# Substitutions in a nanobody against 3-dehydroquinate dehydratase

An arginine on a strand of the target, bacterial 3-dehydroquinate dehydratase, gave this site its most distinctive feature. It met the starting nanobody through both a salt bridge and hydrogen bonds to the backbone of the third binding loop, CDR3. All structures and binding outcomes described here came from computation, not from measurement.

Target sequence: MTDSTPPQIVGVIFSAADLKRAVRMRNPPDLFELRLDALVPDLDSVKREIQKLRAPLIITARHPREGGVNQLAPGRRRALLREFLPHAAYVDIELRSGRASAAILKAARAQNIRTIVSFHDFKGTPGAAKLTTIVRTAKSLGADLVKIATTTDTAAQLKTLLDFFEAHRGKMKLAAMGMGRFGRTARLWCARHGSVLNYAHPGTPRVDGQLSVAQWRRALK

Starting nanobody: QVQLVESGGGLVQAGGSLRLSCAASGFTSSRYIVGWYRQAPGKEREFVAAIIWSSDSTYYADSVKGRFTISRDNAKNTVYLQMNSLKPEDTAVYYCAVDKALFGITDPRGAYWGQGTQVTVSS

The two are predicted to dock like this:
């Protein structure tokens, strides 16, 4: 079977305001991501509005050391994922959380929910050997998609990330993105070369280099 | 439970057109992806086209882009595949399927499938 998965735009819902805007979008992105860690203060609103979201959902309860907010304990994050799993097309699990998330991964497979195994490095870009090990470990956890976000503040870091993406993009479903000085450059290049998930801010970037849904549509045209 | 019934297949000469229908029932959410797949004799099942029910976003295999159009009628809970400029290599059993994720289209684990409708394009 020929597998030509098109690049997809993911609208990130990080706040009640983002949720309100997302439910009103006439032309929604390909996917929405619910950042459940950030939405904890507004869970009643999320539960009321979730059926109004008009694109498939990624559910994420981001680990504090990978950019998660509200300092949620591991048990609380797993409970949020378990509660919202029936709404999901995808669940996002950090590589570092893999073993602790075995029950969530099993529940996702039982409900035909796809898994994203994600890795974030906010200090730099690991070398090619380590990036390859990250992908291998993610695959051993049963990842349907691997997501890698690293800091690209130097030309060398940018080159490492882009070379890695090029070497692996045809071997599995892979999303790669840069953060920092060359973040936008890395995001655009990877998206144009087949990065399968391309995350969009709702109106105010949360990370330098993030694009809006409109900017992504123009870039991927 | 989700149930899918395909119709509209048949015999047609090359260059002709057919419209396939997929009547769907049992949906509890509007966020499903509905897709068309086909399987020619002796070949693996391949992706043809998909639509996200809730947004009307559409996706096509390169081999059919420009010739086939996927659409839906919400009132009838039906997805259509309009097939124009048909070629003998389009001969296959066409299946309708529902999945939660676009990537699941190429990995059919967990998709709900119809029984299929035969399309035969004579030269």
């Amino acid at each position: 079977m020929t597998d030509s998965t098109p690049p997809q735009i993911v609208g990130v819902i990080f706040s009640a305001a983002d949720l309100k805007r997302a439910v009103r979008m006439r032309n929604p992105p390909d996917l929405f991501e619910l950042r459940l860690d950030a939405l904890v203060p507004d869970l009643d609103s999320v539960k009321r509005e979730i059926q109004k979201l008009r694109a498939p959902l990624i559910i994420t309860a981001r680990h504090p050391r990978e950019g998660g907010v509200n300092q949620l304990a591991p048990g609380r994050r797993r409970a949020l994922l378990r509660e919202f799993l029936p709404h999901a097309a995808y669940v996002d699990i950090e590589l570092r959380s893999g073993r602790a998330s075995a029950a969530i991964l099993k529940a996702a497979r039982a409900q035909n929910i796809r898994t994203i195994v994600s890795f974030h490095d906010f200090k730099g870009t690991p070398g090619a050997a380590k990036l390859t090990t990250i992908v291998r470990t993610a695959k051993s956890l049963g990842a349907d998609l691997v997501k890698i976000a690293t800091t690209t503040d130097t030309a060398a870091q940018l080159k490492t990330l882009l070379d890695f993406f090029e070497a692996h993009r045809g071997k599995m479903k892979l999303a790669a993105m840069g953060m920092g000085r060359f973040g936008r450059t890395a995001r655009l290049w990877c998206a144009r070369h087949g990065s399968v998930l391309n995350y969009a801010h709702p109106g105010t970037p949360r990370v330098d280099g993030q694009l809006s849904v409109a900017q992504w549509r123009r870039a991927l045209k | 439970q989700v149930q899918l019934v395909e119709s509209g297949g048949g015999l047609v000469q090359a260059g002709g057109s057919l419209r396939l229908s997929c009547a769907a029932s049992g949906f509890t959410s509007s966020r499903y992806i509905v897709g068309w797949y086909r399987q020619a004799p002796g070949k693996e099942r391949e992706f043809v086209a998909a639509i996200i029910w809730s947004s009307d976003s559409t996706y096509y295999a390169d081999s059919v882009k420009g010739r086939f159009t996927i659409s839906r009628d919400n009132a009838k809970n039906t997805v259509y595949l309009q097939m124009n400029s048909l070629k003998p290599e389009d001969t296959a059993v066409y299946y309708c399927a529902v999945d939660k994720a676009l990537f699941g289209i190429t990995d059919p684990r967990g998709a709900y499938w119809g029984q299929g409708t035969q399309v035969t394009v004579s030269s």

Residues are numbered sequentially along each chain, without an antibody numbering scheme. That arginine, target R114, paired with binder D99, while binder A101, L102 and F103 covered a patch including target P6, Q8 and Y90. CDR2 lay against target P28, D30, R54 and P56, and binder R31 reached from CDR1 to the target's backbone. Each trial altered the best design so far, called the baseline, and was compared with it.

## Trial 1: S29→A + I52→V + D99→Q + G104→L

S29→A + I52→V + D99→Q + G104→L appeared to impair predicted binding severely, and the baseline stood. Binder D99 had formed the salt bridge with target R114, and binder I52 had rested on target P56, while the other two positions made little or no contact. Neutral glutamine cannot form a salt bridge, which may have mattered, but the variant could not be placed reliably and no single substitution could be blamed.

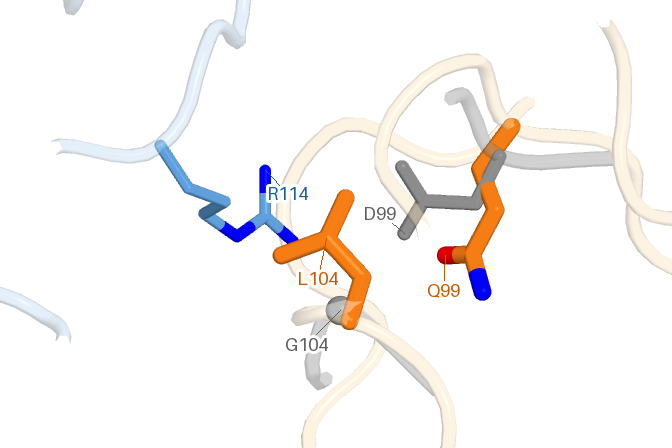
G104→L and D99→Q near target R114, with the variant laid onto the earlier pose, old side chains in gray, new ones in orange and target residues in blue. Here and below, any dashes link polar atoms that lie close in one sampled model; only those that persist from model to model count as bonds in the text.

## Trial 2: S30→R

Next came S30→R, which tended to leave predicted binding alone and was not kept. Neither serine nor arginine at this CDR1 position held a lasting contact, so the added charge apparently found no partner. Elsewhere, binder Y59 gained packing against target D30, without evident benefit.

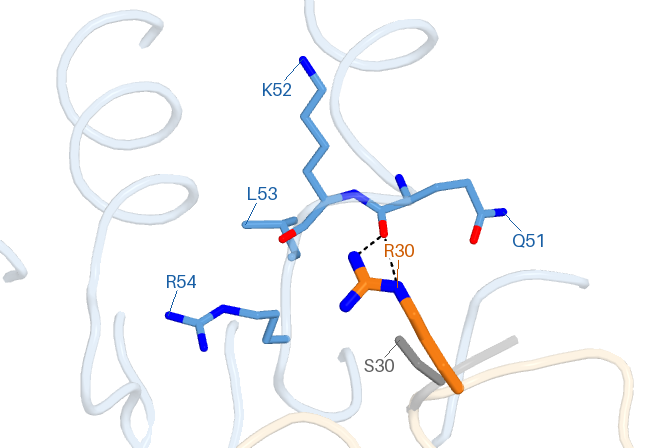
S30→R beside target Q51, K52, L53 and R54.

## Trial 3: K100→A + L102→Y + F103→I + R109→F

With K100→A + L102→Y + F103→I + R109→F, the modelled association seemed to deteriorate sharply, and the set was dropped. Binder K100 had hydrogen-bonded to the backbone of target Q111, and binder R109 had formed a salt bridge with target D144. Binder L102 and F103 had covered the patch around target P6 and Y90. No dependable pose emerged, so the cost of removing the charges could not be separated from that of reshaping the hydrophobic pair.

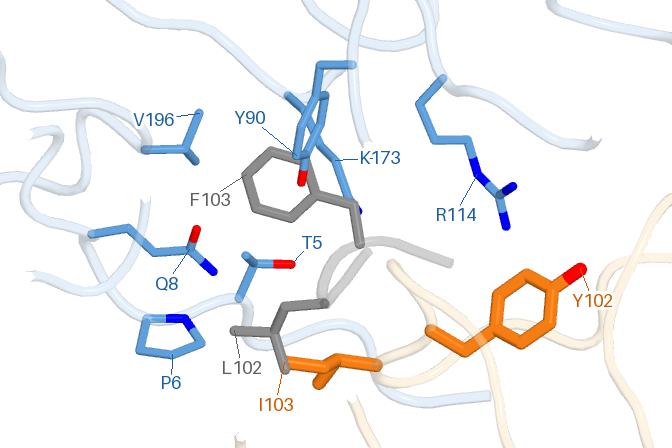
F103→I and L102→Y, overlaid on the earlier pose, among target residues including P6, Q8, Y90 and K173.

## Trial 4: R31→Q + A101→L + F103→Y + T106→R

R31→Q + A101→L + F103→Y + T106→R, applied to the baseline, yielded a far looser predicted binder and was discarded. Binder R31 had hydrogen-bonded to the backbone of target I50 and L53, while binder A101 and F103 leaned on target Y90 and binder T106 on target D3. Glutamine may have fallen short of the arginine's partners, or larger side chains may have crowded CDR3. The variant's placement was too uncertain to tell.

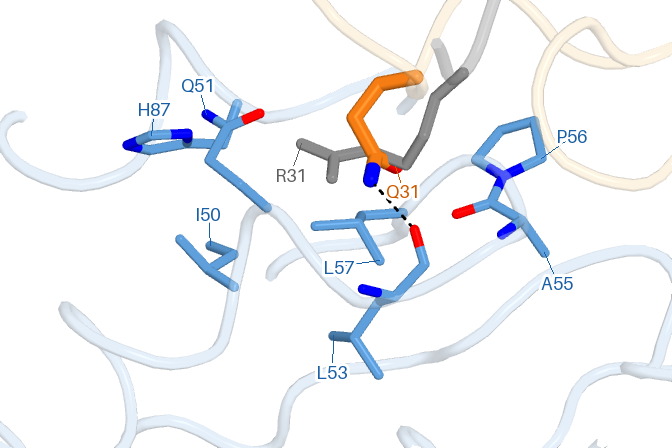
R31→Q with target residues including I50, L53, A55, P56 and L57.

## Trial 5: L102→P

L102→P appeared to have no real effect on predicted binding, so leucine stayed. In CDR3, leucine had touched target P6 and Q8, whereas proline touched target Q8, L31, P56 and Y90. The new nonpolar contacts plausibly made up for the lost one, and the loop seemed to tolerate proline's restricted backbone here.

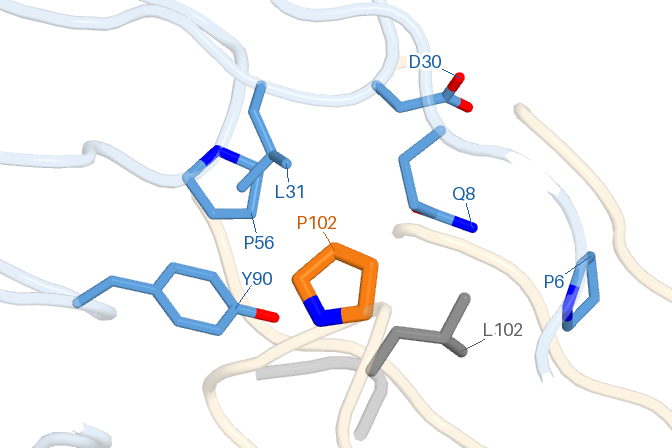
L102→P among target residues including P6, Q8, L31, P56 and Y90.

## Trial 6: R31→L + I33→V + A101→L + T106→N

This trial brought R31→L + I33→V + A101→L + T106→N, which tended to worsen computed binding greatly and was set aside. Leucine's side chain cannot donate the hydrogen bonds that binder R31 had made, and it adds bulk where binder A101 had met target Y90. Binder I33 had only grazed target P56, and binder T106 had rested on target D3. Without a credible model of the complex, either leucine remained only a suspect.

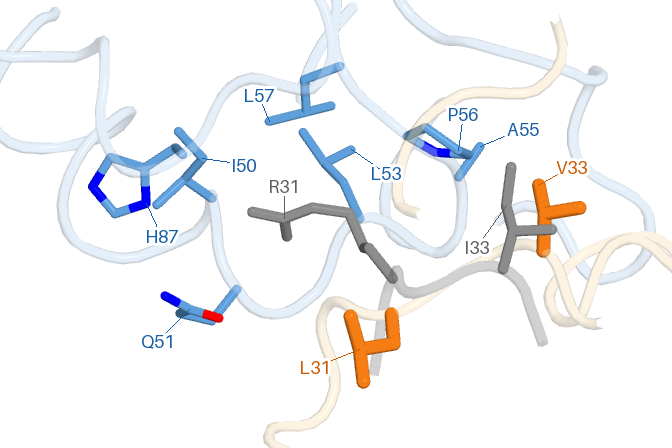
R31→L and I33→V near target residues including I50, L53 and P56.

## Trial 7: S57→N

With S57→N, the predicted association seemed to improve, and this design became the baseline. The CDR2 serine had made no persistent contact, but asparagine hydrogen-bonded to the backbone of target P28. Binder I52 and Y59 also gained packing against target D30. The longer amide side chain probably bridged a gap that serine could not, helping to seat the loop.

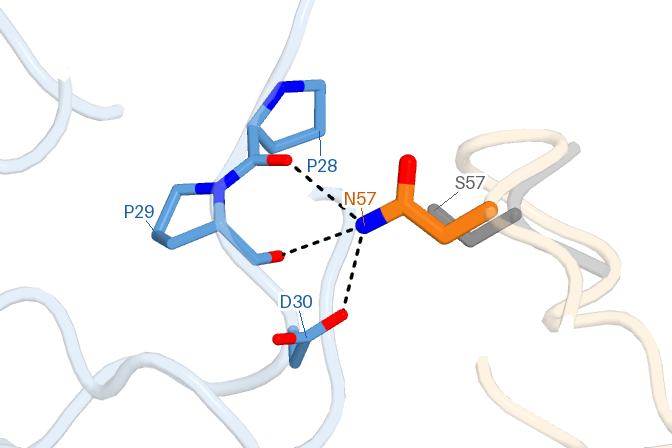
S57→N beside target P28, P29 and D30.

## Trial 8: K100→M

K100→M, applied to the new baseline, yielded a much looser binder in the prediction and was not retained. The CDR3 lysine had lain against target A89 and hydrogen-bonded to the backbone of target Q111. Methionine only brushed target P56 and A89, and binder E46 came close to the similarly charged target D3. Methionine is long and flexible like lysine but lacks its amino group, which suggested that the charged tip helped position the loop.

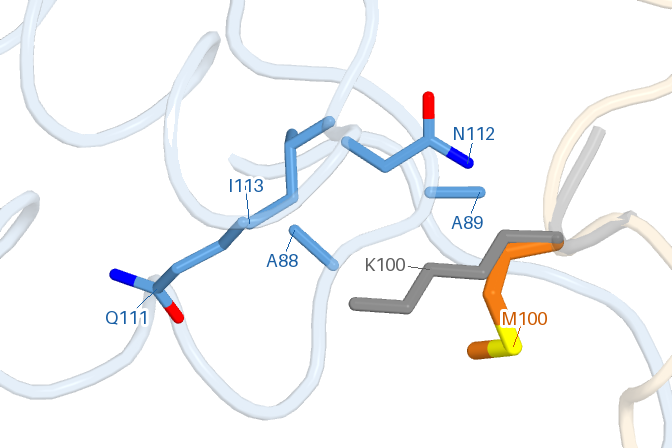
K100→M with target A88, A89, Q111, N112 and I113.

## Trial 9: S30→R

S30→R, now in a binder carrying N57, appeared to make no appreciable difference to predicted binding, and serine remained. As before, neither side chain engaged the target steadily, consistent with a position outside the working interface.

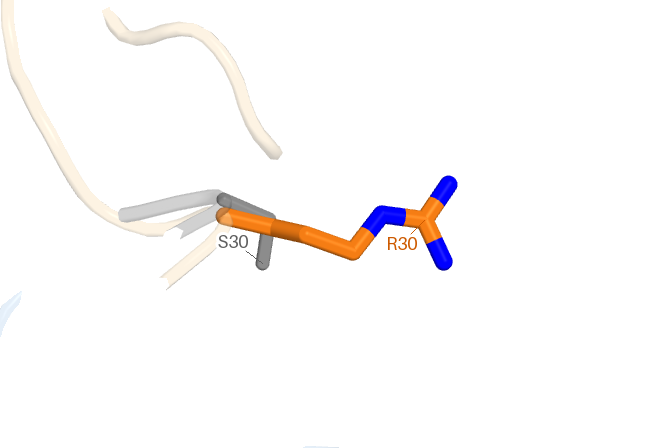
S30→R, with no target residue close enough to be drawn.

## Trial 10: I105→A

Then came I105→A, which tended to improve modelled binding and was carried forward. The CDR3 isoleucine had skimmed target T2, and alanine skimmed target D3. A smaller side chain may have sat more easily beside the target's N-terminus, but such faint contacts did not explain the gain.

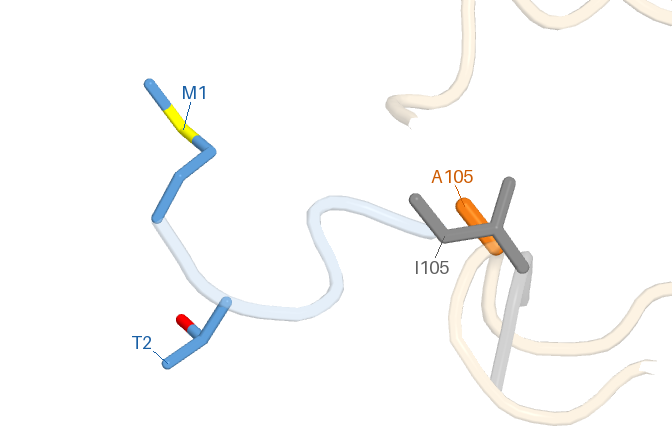
I105→A near target M1 and T2.

## Trial 11: R31→L

With R31→L alone, the computed association seemed to deteriorate, so arginine was kept. It had hydrogen-bonded to the backbone of target I50 and L53 and stretched along target A55, P56 and L57. Leucine offered only packing against target R54 and A55, and binder L102 lost a contact with target T5. This part of the target apparently suited a long side chain with donors for backbone carbonyls.

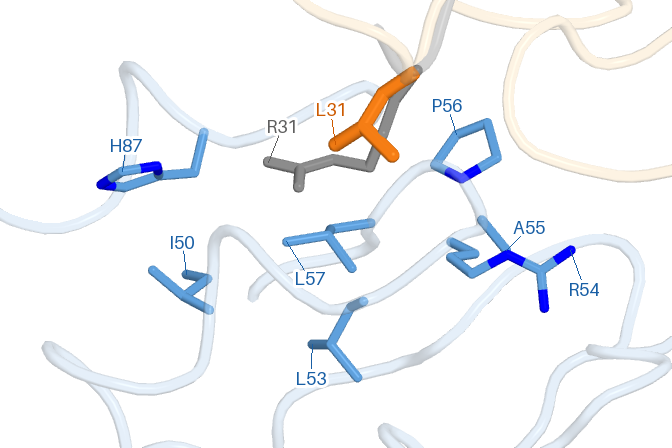
R31→L among target residues including I50, L53, R54 and A55.

## Trial 12: Y32→S + I33→V + S54→V + D56→G

Y32→S + I33→V + S54→V + D56→G, applied together, yielded a tighter predicted binder, which became the baseline. Binder positions 32 and 56 had no stable contact before or after, and the shorter binder V33 eased away from target P56. Binder V54 kept the main-chain hydrogen bond and packing with target R54 but lost serine's side-chain bond to it.

Elsewhere, binder framework residue F47 met target T5. Binder K100 exchanged its bond to target Q111 for packing against target N112 and I113, and binder I52 left target D30. The interface may have resettled as a whole, and no one substitution could be credited.

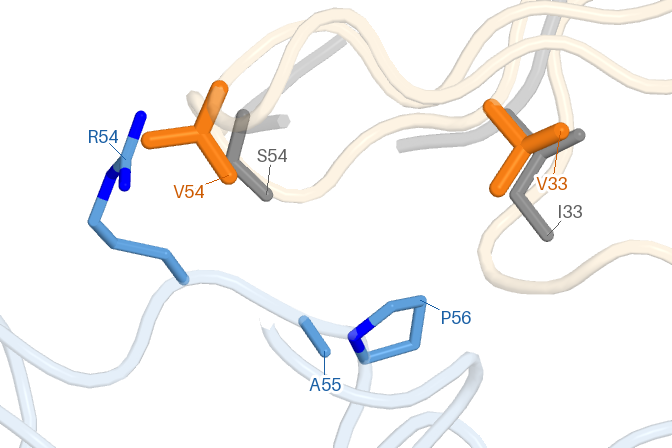
S54→V and I33→V beside target R54, A55 and P56.

## Trial 13: V54→S

The reversion V54→S appeared to leave predicted binding about the same, and valine stayed. Serine restored the hydrogen bond to the backbone of target R54, and binder I52 again touched target D30. An added hydrogen bond need not help, since its partners must give up water to form it. The result also suggested that valine was not needed for the preceding gain.

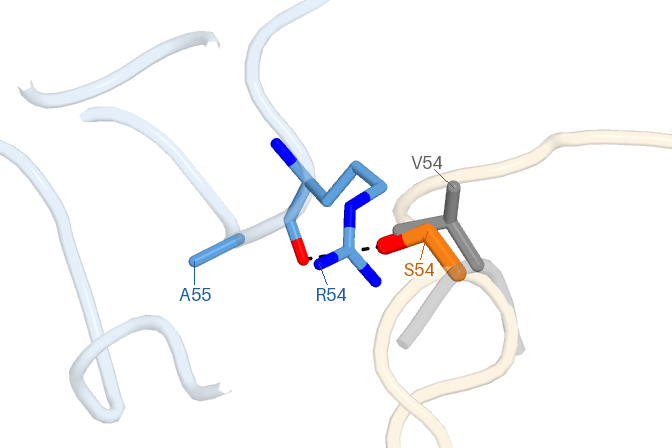
V54→S next to target R54 and A55.

## Trial 14: K100→Q + A101→R + F103→W + G110→D

The next set was K100→Q + A101→R + F103→W + G110→D, which tended to worsen predicted binding drastically and was left behind. In the baseline, binder F103 nestled among target Y90, R114, D144 and K173, with its backbone hydrogen-bonded to that lysine. Binder A101 also met target Y90, and binder G110 grazed target R114. Arginine and tryptophan may have overfilled this space, and losing binder K100 may have added to the cost, but there was no trustworthy pose to check.

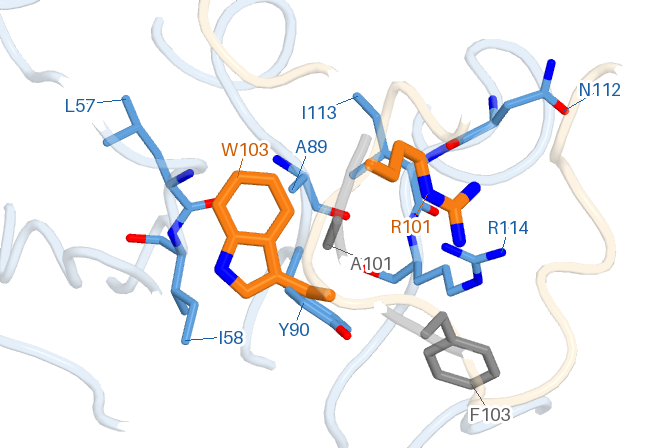
F103→W and A101→R, overlaid on the earlier pose, near target residues including A89, Y90 and R114.

## Trial 15: I52→M + S55→G + Y59→D + G110→M

With I52→M + S55→G + Y59→D + G110→M, the modelled association seemed to deteriorate badly, and the baseline was unchanged. In CDR2, binder I52 had rested on target P56, binder S55 on target P28, and binder Y59 on target P6 and D30. Binder G110 had been marginal. An aspartate facing target D30 could have caused repulsion, though the variant found no convincing placement and the cause stayed unresolved.

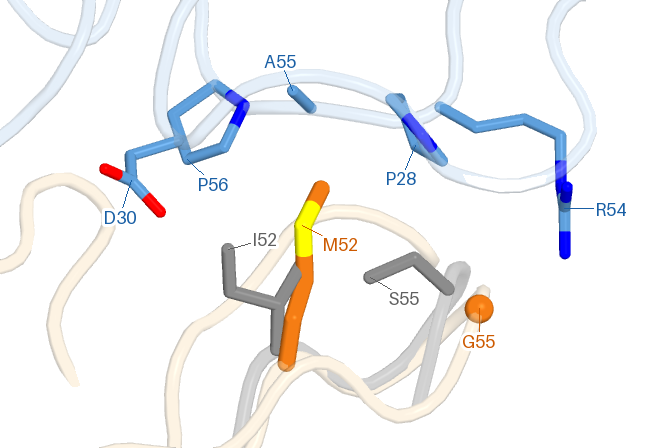
I52→M and S55→G, overlaid on the earlier pose, with target P28, D30, R54, A55 and P56.

## Trial 16: Y59→E

Y59→E, applied by itself, yielded a looser predicted binder and was not adopted. Glutamate still reached target P6, but it replaced tyrosine's packing and hydrogen bond to target D30 with a nearby negative charge. The lost bond and the repulsion probably outweighed a new hydrogen bond between binder N57 and target N27.

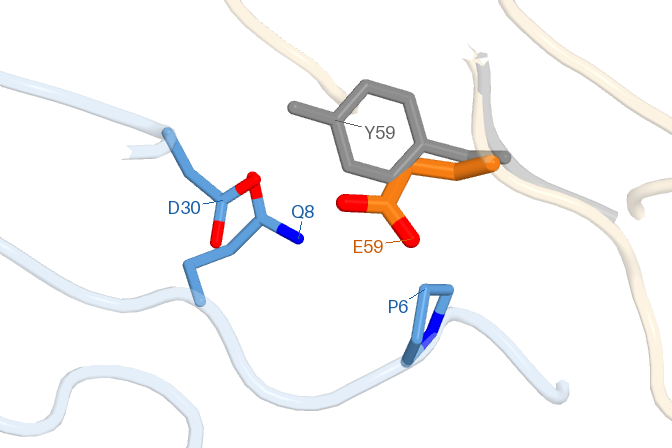
Y59→E beside target P6, Q8 and D30.

## Trial 17: K100→P + D107→P + G110→A + Y112→W

K100→P + D107→P + G110→A + Y112→W appeared to impair computed binding heavily, and the baseline held. Binder P100 kept contact with target N112 but lost target A89 and I113. Binder P107 removed a like-charge pairing with target D144, while binder positions 110 and 112 made faint contact at most. Binder F47 and L102 both left target T5, and the leucine also left target P6. The prolines may have distorted CDR3, although their effect was not isolated.

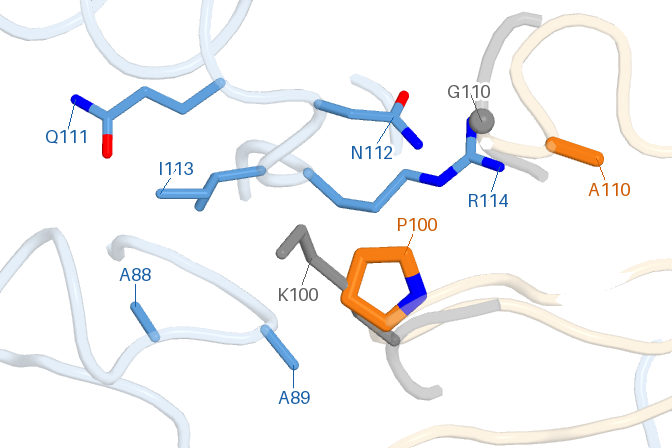
K100→P and G110→A near target residues including A89, N112, I113 and R114.

## The final design

The best design came from trial 12 and was predicted to bind far better than the start. It carried Y32→S + I33→V + S54→V + D56→G + S57→N + I105→A, and its interface was modelled with confidence.

Final nanobody: QVQLVESGGGLVQAGGSLRLSCAASGFTSSRSVVGWYRQAPGKEREFVAAIIWVSGNTYYADSVKGRFTISRDNAKNTVYLQMNSLKPEDTAVYYCAVDKALFGATDPRGAYWGQGTQVTVSS

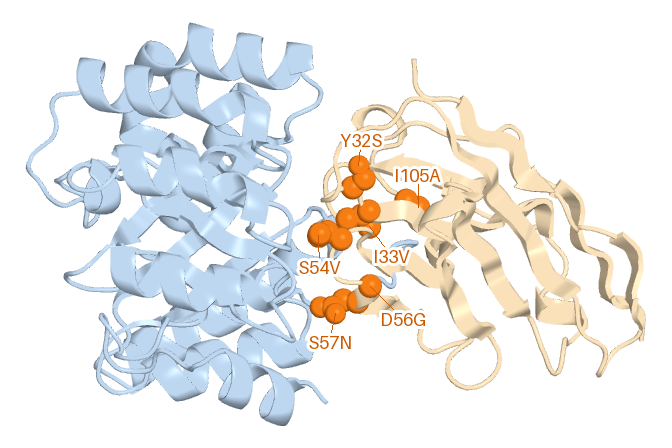
The whole final complex, with the target in pale blue, the binder in pale orange and the side chains that differ from the start as orange spheres.

## What this target wanted from a binder

The predictions favored polar side chains able to reach the target's backbone, namely binder R31 at target I50 and L53 and binder N57 at target P28. They also favored lysine at binder position 100, beside target A89, N112 and I113, and tyrosine at binder position 59, offering a ring to target P6 and a neutral donor to target D30. Single substitutions supported each of these, as well as a small alanine at binder position 105.

Binder D99 paired with target R114, binder A101 and F103 covered target Y90, and binder I52 covered target P56. These were changed only in groups, so the case for keeping an acid, a small residue, an aromatic ring and a branched hydrophobe there was less direct. The binder tolerated serine or arginine at position 30, serine or valine at 54, and leucine or proline at 102.

The predictions argued against nonpolar replacements for binder R31 or K100 and against an acid facing target D30. They also disfavored every combined change that reached into CDR3, including those that added bulk beside target Y90.